Single and paired substitutions in an antibody against a RelE/ParE family toxin

The target, a type II toxin-antitoxin system toxin from Actinomycetota: MTQELRVHSDARREFNDAIDYYERESPGLGLLFTDEVDAGFARIRKHPGAAPQVAKDVRKLVLAKFPYNLIYETREDSLRILAVAHQRKRPYYWRGRR

The starting antibody Fv: VH: QVQLQQSGADLVRPGASVKLSCTASGFISLNLVFHWVKQRPEQGLEWIGRINPNRGLIKYAPKFQDKATLTADTSSNTAYLQLSSLTSEDTAVYYCGRLGKSGSWGQGTTLTVSS VL: DIVMTQSQKLMSTSVGDRVSITCKASQIVLINVAWYQQKPGQSPKPLIYLASNRATGVPDRFTGSGSGTDFTLTINNVQSDDLADYFCLQIYSTPYTFGAGTKLELK

Predicted complex (target, then binder):
């Protein structure tokens, strides 16, 4: 069955900031970004072990249409989104969110 | 899939106010935006406004600025449309909906304003 | 306000036909147009978003095209279940505005 998905508050902020950025770039891009991230969350819930590991119990899902990664932590009975990370961010900048 | 359940039909008197509700269930996006639409046979579909409760952002169509008030309760994933100073022109079906790939619409709420 | 004009109010077709429903914006809206299907007594059903992207669960016979001011919803291989009203919506600039609709019926 699908595991519970929790989202770190900083990941929520990053998501919202990205939506605002894309909407300023072009009307409607914020909607496309949201759809891509939501699809990413669904894939993480369905196949939590499919994305490559980047640290112990932490995996990175690369979004196909936007330069963002979804960083998530796997636990026995739950999943946590640690970051909605732009690909130009420093590696592991989210490590303090564990 | 996100499902939208709207409050039941209502019959109200002119001059009153009414508050319609729309509850989201199923997979919930972090950025859940509710849109409200009015439908009358002769006037078609009219966009009333949108609310993003997670970010506190609201936008109204100017025609509805003084008629409609959008609010939400993030703890229950429920959006509300309050209509004030009701007249016969407010008799319509009201929909809440989401846009995009997984967009969906509630079943609609019929409001009848009758003396 | 941006006016969305669906010049055909009623279109008659046959099962198996190809039908194109048009929508023209009064100003440039880029690709920010959606299409909806509505059957009597039902809420609108999303078909297309951002001009050409199919919503979840929408059959491949529904395609959207266009940019700028001219938009088209094409239904290939029309089925009896496709008989409905079809509306365009611009989501480029608030207030978002709908076309008046095109009713599709069998000959």
């Amino acid at each position: 069955m699908t595991q519970e998905l929790r989202v770190h508050s900083d990941a929520r902020r990053e998501f919202n900031d990205a939506i605002d950025y894309y909407e300023r770039e072009s009307p409607g891009l914020g909607l496309l970004f949201t759809d891509e991230v939501d699809a990413g969350f669904a894939r993480i819930r369905k196949h939590p072990g499919a994305a490559p590991q980047v640290a112990k119990d932490v995996r990175k899902l690369v979004l196909a249409k936007f330069p963002y990664n979804l960083i998530y932590e796997t636990r026995e009975d739950s999943l946590r989104i640690l970051a909605v990370a732009h690909q130009r961010k420093r590696p592991y900048y989210w490590r303090g969110r564990r | 899939q996100v499902q939208l359940q709207q409050s039941g039909a209502d019959l109200v008197r002119p001059g009153a106010s009414v508050k319609l509700s729309c509850t989201a269930s199923g997979f919930i996006s972090l950025n859940l935006v509710f849109h409200w639409v009015k439908q009358r046979p002769e006037q078609g579909l009219e966009w009333i406004g949108r609310i993003n409760p997670n970010r506190g952002l609201i936008k109204y169509a100017p025609k509805f600025q003084d008629k409609a008030t959008l609010t939400a309760d993030t703890s229950s994933n429920t959006a509300y449309l309050q209509l004030s100073s009701l007249t016969s022109e407010d008799t319509a079906v009201y929909y809440c909906g989401r846009l995009g790939k997984s967009g969906s619409w509630g079943q609609g709420t019929t409001l009848t304003v009758s003396s | 306000d941006i006016v969305m004009t669906q010049s055909q109010k009623l279109m008659s077709t046959s099962v198996g036909d190809r039908v194109s429903i048009t929508c023209k914006a009064s100003q440039i809206v880029l690709i920010n147009v959606a299409w909806y299907q509505q059957k009597p007594g039902q809420s609108p059903k999303p078909l297309i978003y951002l001009a050409s992207n199919r919503a979840t669960g929408v059959p491949d016979r529904f395609t959207g095209s266009g940019s700028g001011t001219d938009f088209t919803l094409t239904i290939n291989n029309v089925q009896s279940d496709d008989l409905a009203d079809y509306f365009c919506l611009q989501i480029y600039s608030t207030p978002y505005t709908f076309g008046a609709g095109t009713k599709l019926e069998l000959k």

H: and L: mark the antibody's heavy and light chains, each numbered sequentially, and residues without a prefix belong to the target. All structures and binding outcomes here came from computational prediction, with nothing measured in an assay.

The site lay mainly on two helical stretches, Arg12 to Asp20 and Leu31 to Arg45, and the loop between them. Heavy-chain CDR-H1 covered a hydrophobic patch formed by Val7, Phe15 and Phe41, with H:Ser29 hydrogen-bonded to nearby Asp38. CDR-H2 reached Asn16 and Asp20, CDR-H3 met Asp35, and the light chain gathered around the loop residues Pro27 and Gly28. Each variant was built on and compared with the reference, the best design up to that point.

The first variant carried L:p.Ile91Leu in CDR-L3, where the isoleucine only grazed Leu31. Its predicted classification was affinity-reducing. The complex could not be modelled with confidence, so there were no new contacts to read. Moving a side-chain branch may have disturbed the antibody's own packing.

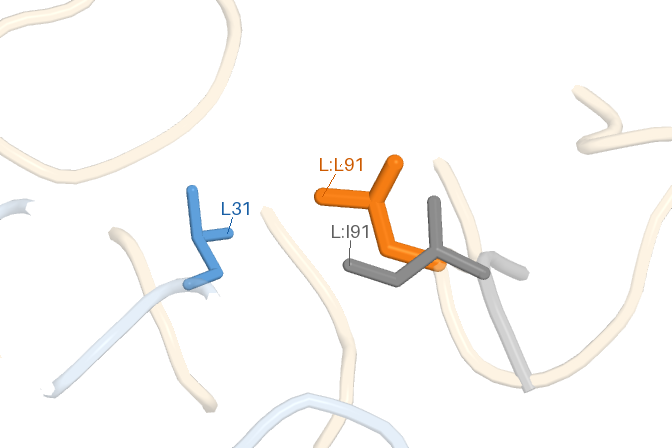
L:p.Ile91Leu near Leu31, with the old side chain in gray, the new one in orange and the target in blue. Each close-up shows one of several predicted models, with close polar atoms joined by dashes; a bond that most other predictions lack is treated as absent in the text.

L:p.Val29Ile enlarged a CDR-L1 residue that had no consistent contact with the target. Here the substitution raised predicted binding, and the variant became the reference. The isoleucine made no lasting contact either, so the interface did not explain the gain. The extra methylene perhaps helped support the loop.

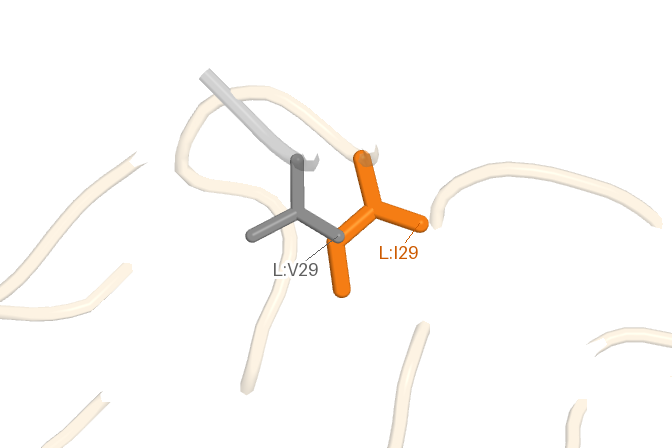
L:p.Val29Ile, with no target residue close enough to draw.

H:p.Arg55Leu replaced a CDR-H2 arginine that lay against Asn16 and formed a salt bridge with Asp20. The model suggested that this left affinity far lower than before. No reliable pose emerged. Leucine is shorter and uncharged, and probably left the acidic Asp20 without a partner.

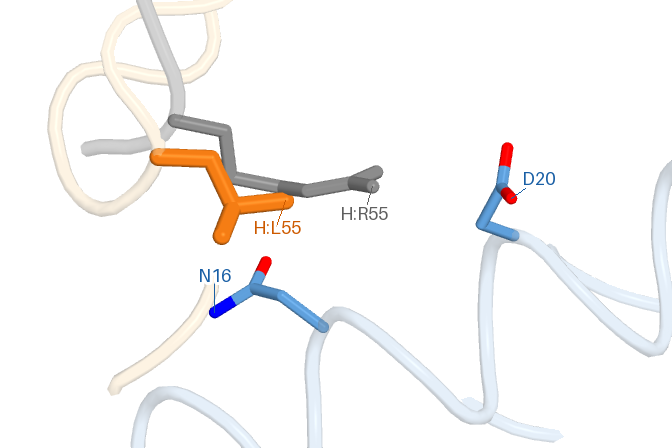
H:p.Arg55Leu with Asn16 and Asp20.

The next variant combined H:p.Leu30Met and L:p.Tyr92Val. The CDR-H1 leucine had nestled among Val7, Arg12, Phe15 and Phe41, while the CDR-L3 tyrosine rested on Pro27. Our model suggested that the pair hindered recognition of the target. Methionine kept the leucine's partners and reached Val84, but valine lost hold of Pro27. That loss was a plausible cause, although the two effects could not be separated.

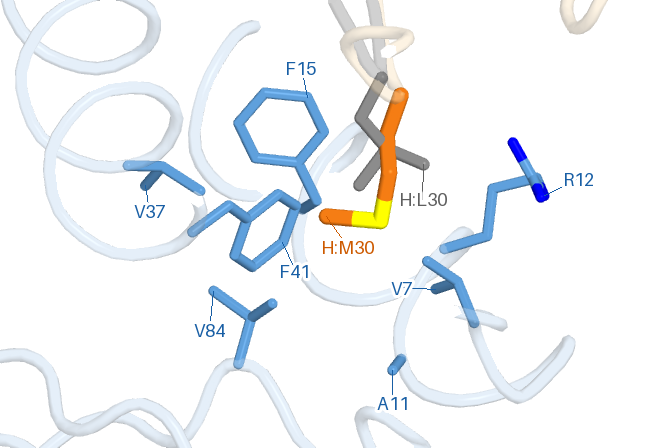
H:p.Leu30Met amid Val7, Arg12, Phe15, Phe41 and Val84.

H:p.Ser29Gly and H:p.Leu30Tyr together replaced the serine bonded to Asp38 and the same leucine in the hydrophobic patch. In the modelled complex, this variant bound about as favorably as the reference, which was retained. The glycine backbone hydrogen-bonded to Arg12, tyrosine lay against Phe15 and Phe41, and H:Arg55 added a salt bridge with Asp17. Gains and losses may have balanced out.

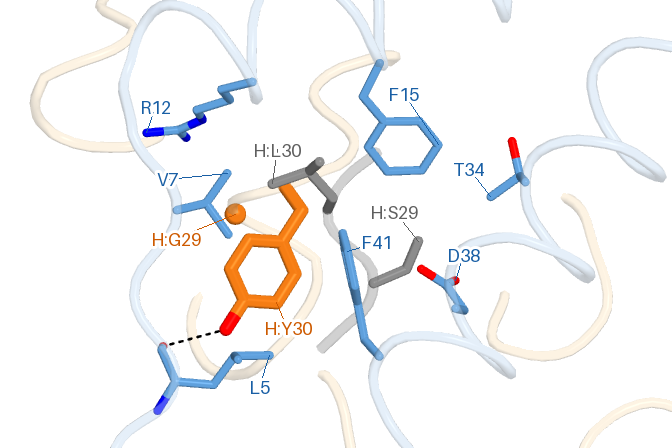
H:p.Ser29Gly and H:p.Leu30Tyr with Val7, Arg12, Phe15, Asp38 and Phe41.

L:p.Leu50Gly removed a CDR-L2 side chain that sat against Gly28 and Leu32. The prediction classed it as strongly affinity-reducing, and no dependable pose was found. Glycine offers nothing to cover this nonpolar surface and also loosens the backbone, and either could have contributed.

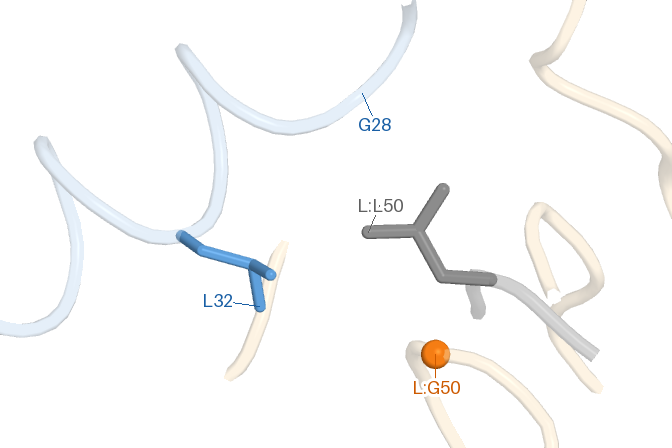
L:p.Leu50Gly with Gly28 and Leu32.

H:p.Asn54Asp came paired with L:p.Tyr49Ile. The CDR-H2 asparagine had only brushed Arg12, and the framework tyrosine had hydrogen-bonded to Asp35. Here the substitutions raised predicted binding, and both entered the reference. H:Asp54 formed a salt bridge with Arg12 and a hydrogen bond with Asn16, while L:Ile49 gave up Asp35 for contact with Leu31. Nearby, H:Arg55 gained a salt bridge with Asp17. The new charge pairing looked helpful, but this variant alone could not assign the credit.

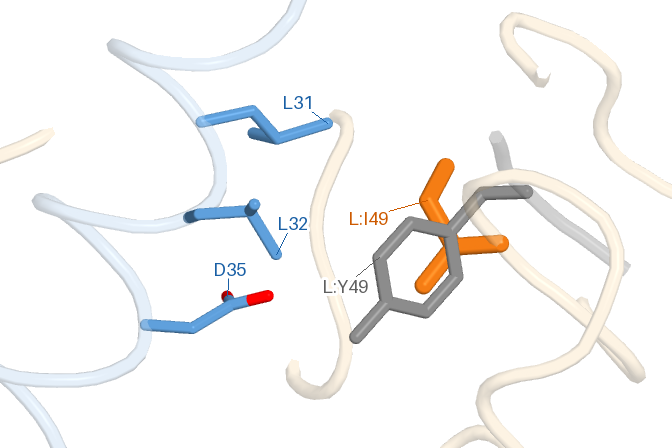
L:p.Tyr49Ile with Leu31, Leu32 and Asp35.

L:p.Asn32Tyr changed a CDR-L1 asparagine that hydrogen-bonded to the backbone of Pro27. The model suggested that affinity ended up far lower than before, and it could not place the antibody confidently. A bulky ring probably could not fit where the small amide had approached the target's main chain.

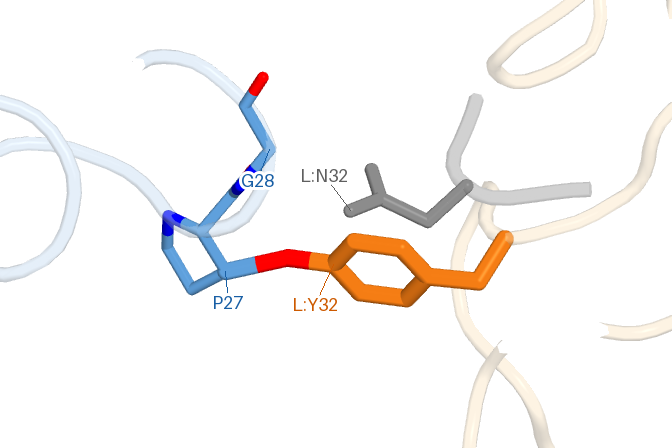
L:p.Asn32Tyr with Pro27 and Gly28.

L:p.Tyr92Phe took the hydroxyl off the ring resting on Pro27. Our model suggested that recognition was essentially unaffected, and the reference kept its tyrosine. Phenylalanine lay on Pro27 as well. Aromatic faces pair well with proline rings, and the hydroxyl appeared dispensable.

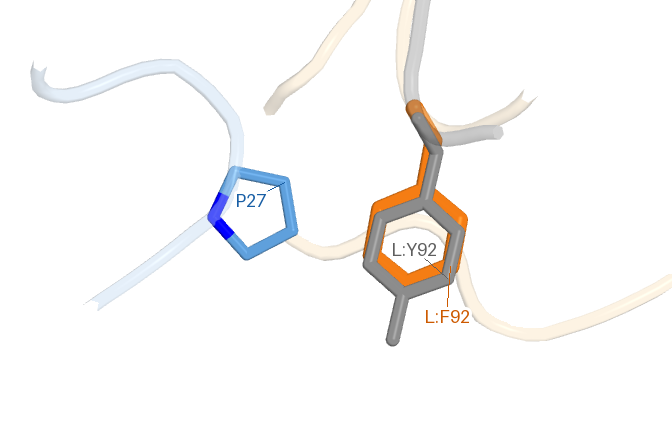
L:p.Tyr92Phe with Pro27.

H:p.Ile28Glu and H:p.Asp54Leu altered a CDR-H1 isoleucine that skimmed Phe41 and the aspartate that engaged Arg12 and Asn16. The modelled variant bound less favorably than the reference. H:Glu28 touched Arg6 and Val7 and took over the salt bridge with Arg12, while H:Leu54 lay against Arg13 and Asn16 without the hydrogen bond. Supplying the charge from another loop apparently did not make up for the aspartate, though either substitution could have been responsible.

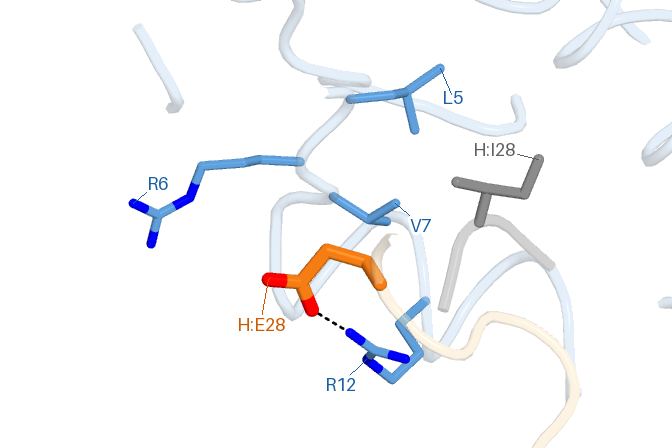
H:p.Ile28Glu with Leu5, Arg6, Val7 and Arg12, the old binder laid onto the new pose.

L:p.Ile49Tyr returned the original residue to the framework position where isoleucine touched Leu31. The predicted classification was affinity-enhancing, and this variant became the reference. Tyrosine lay against Asp35 and hydrogen-bonded to it again, something isoleucine cannot do, and H:Asn31 gained a hydrogen bond with Thr34. The reversal also isolated H:p.Asn54Asp as the source of the earlier paired gain, which had evidently come despite the isoleucine.

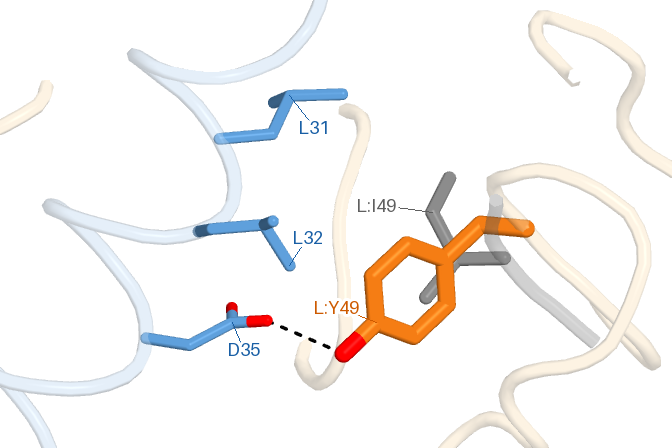
L:p.Ile49Tyr with Leu31, Leu32 and Asp35.

H:p.Asp54Pro replaced the aspartate bound to Arg12 and Asn16. Here the substitution lowered predicted binding. Proline made no sustained contact, and the interface shifted: H:Arg50 found Asp20, but H:Ser29 lost Asp38 and H:Asn31 lost its bond to Thr34. The missing charge was a likely cause, perhaps compounded by proline's constraint on the loop.

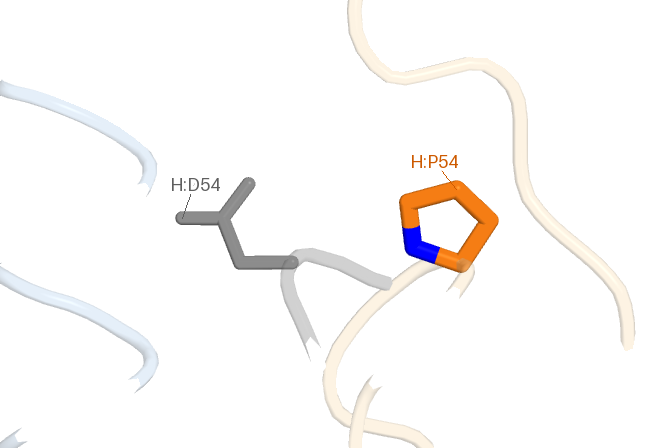
H:p.Asp54Pro, with the old binder laid onto the new pose and no target residue close enough to draw.

H:p.Leu30Gln and L:p.Tyr49Phe changed the leucine contacting Val7, Phe15 and Phe41 and the tyrosine bonded to Asp35. The model suggested that they left affinity much lower than before. Glutamine retained only Phe15, and phenylalanine contacted Leu32 instead of Asp35. A polar amide in a hydrophobic patch and a missing hydroxyl beside an acid could both have been costly, in unknown shares.

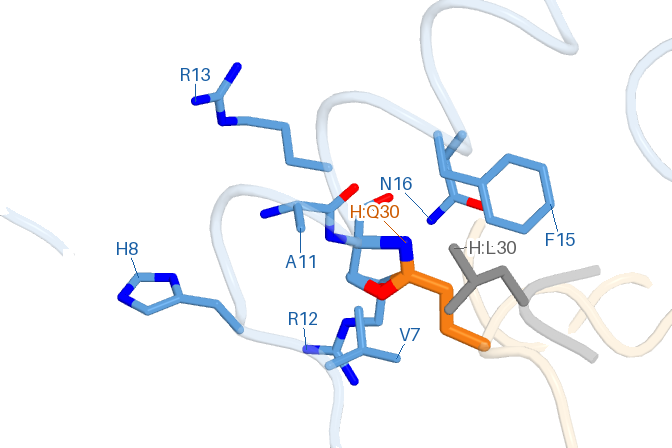
H:p.Leu30Gln with Val7, Arg12, Phe15 and Asn16.

H:p.Arg55Tyr put an aromatic ring in place of the arginine, which by then bridged both Asp17 and Asp20 and lay against Asn16. Our model suggested that this severely hindered recognition. Tyrosine kept the Asn16 contact but neither salt bridge. As with leucine, bulk seemed a poor replacement for positive charge.

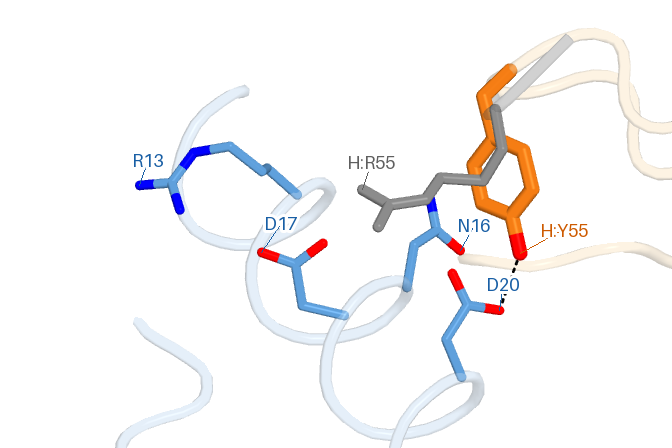
H:p.Arg55Tyr with Arg13, Asn16, Asp17 and Asp20.

H:p.Asp54Ser and H:p.Arg55Asn exchanged the neighboring partners of Arg12 and of Asp17 and Asp20 for neutral polar residues. In the predicted complex, the variant bound far less favorably than the reference. Serine only grazed Arg12 and Asn16, asparagine hydrogen-bonded to Asp20, and CDR-H1 lost its bonds to Thr34 and Asp38. Polarity alone apparently could not stand in for this pair of charges.

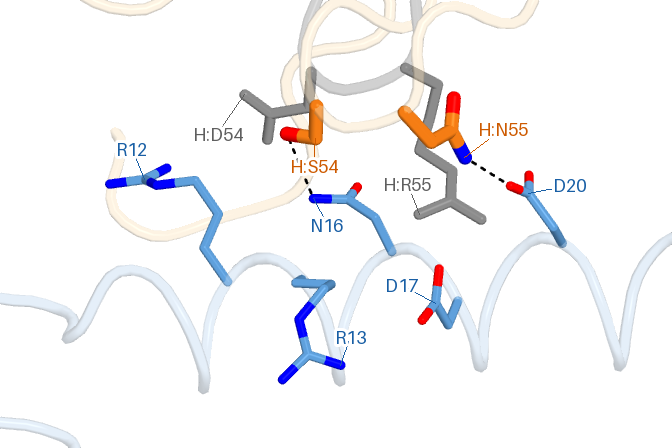
H:p.Asp54Ser and H:p.Arg55Asn with Arg12, Arg13, Asn16, Asp17 and Asp20.

H:p.Lys101His changed a CDR-H3 lysine that lay against Asp35 and hydrogen-bonded to it through its own backbone. The prediction classed this as strongly affinity-reducing. Histidine still touched Asp35, but the backbone bond was gone. Its stiffer ring may have displaced the loop, and being mostly neutral it would also offer the acid less attraction.

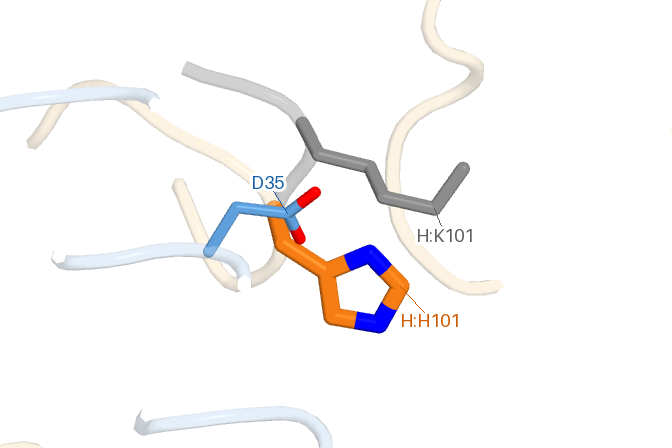
H:p.Lys101His with Asp35.

L:p.Tyr92Ser swapped the ring on Pro27 for a small polar side chain. Here the substitution lowered predicted binding. Serine scarcely reached the proline, and H:Asn31 lost its hydrogen bond with Thr34. Given the result with phenylalanine, the missing aromatic surface was the likeliest explanation.

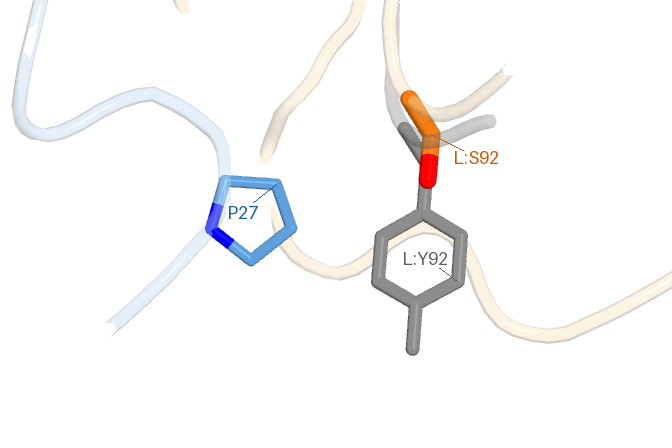
L:p.Tyr92Ser with Pro27.

L:p.Tyr92Gly removed the side chain from that same Pro27 contact altogether. The model suggested that this left affinity lower than before. Glycine made only glancing contact with the proline, and the bond between H:Asn31 and Thr34 again disappeared. This fitted the serine and valine variants, which also lacked a ring to cover Pro27.

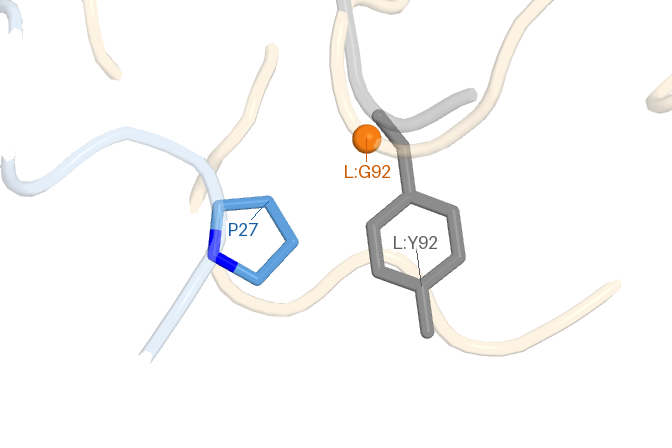
L:p.Tyr92Gly with Pro27.

The best design was therefore the reference established by L:p.Ile49Tyr. It differed from the start only by L:p.Val29Ile and H:p.Asn54Asp, yet it was predicted to bind far better, with a confidently modelled interface.

Its sequence: VH: QVQLQQSGADLVRPGASVKLSCTASGFISLNLVFHWVKQRPEQGLEWIGRINPDRGLIKYAPKFQDKATLTADTSSNTAYLQLSSLTSEDTAVYYCGRLGKSGSWGQGTTLTVSS VL: DIVMTQSQKLMSTSVGDRVSITCKASQIILINVAWYQQKPGQSPKPLIYLASNRATGVPDRFTGSGSGTDFTLTINNVQSDDLADYFCLQIYSTPYTFGAGTKLELK

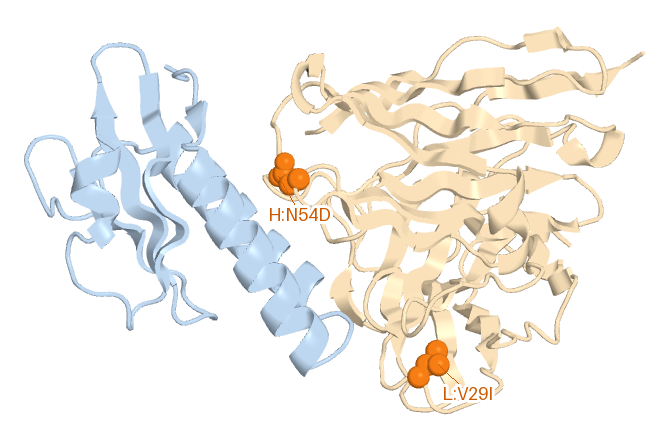
The final complex, with the target in pale blue, the binder in pale orange and the side chains that differ from the start as orange spheres.

For this target, the predictions favored matched charges along the helix from Arg12 to Asp20. That meant aspartate at H:54 facing Arg12 and Asn16, and arginine at H:55 facing Asp17 and Asp20. Asp35 was best served by lysine at H:101 and a hydrogen-bonding tyrosine at L:49. Around the target's loop, they favored a small amide at L:32, leucine at L:50 against Gly28 and Leu32, and tyrosine or phenylalanine at L:92 over Pro27. The patch of Val7, Phe15 and Phe41 appeared to want a sizable hydrophobic side chain such as leucine at H:30, although that position was never changed alone. Isoleucine was preferred at L:29 and L:91, for reasons the contacts did not reveal.

The predictions argued most strongly against removing the charge at H:55, putting histidine at H:101, crowding L:32 with a ring or emptying L:50. They also disfavored losing the acid at H:54 or the aromatic ring at L:92, and new contacts elsewhere did not reliably repay the loss of these matched ones.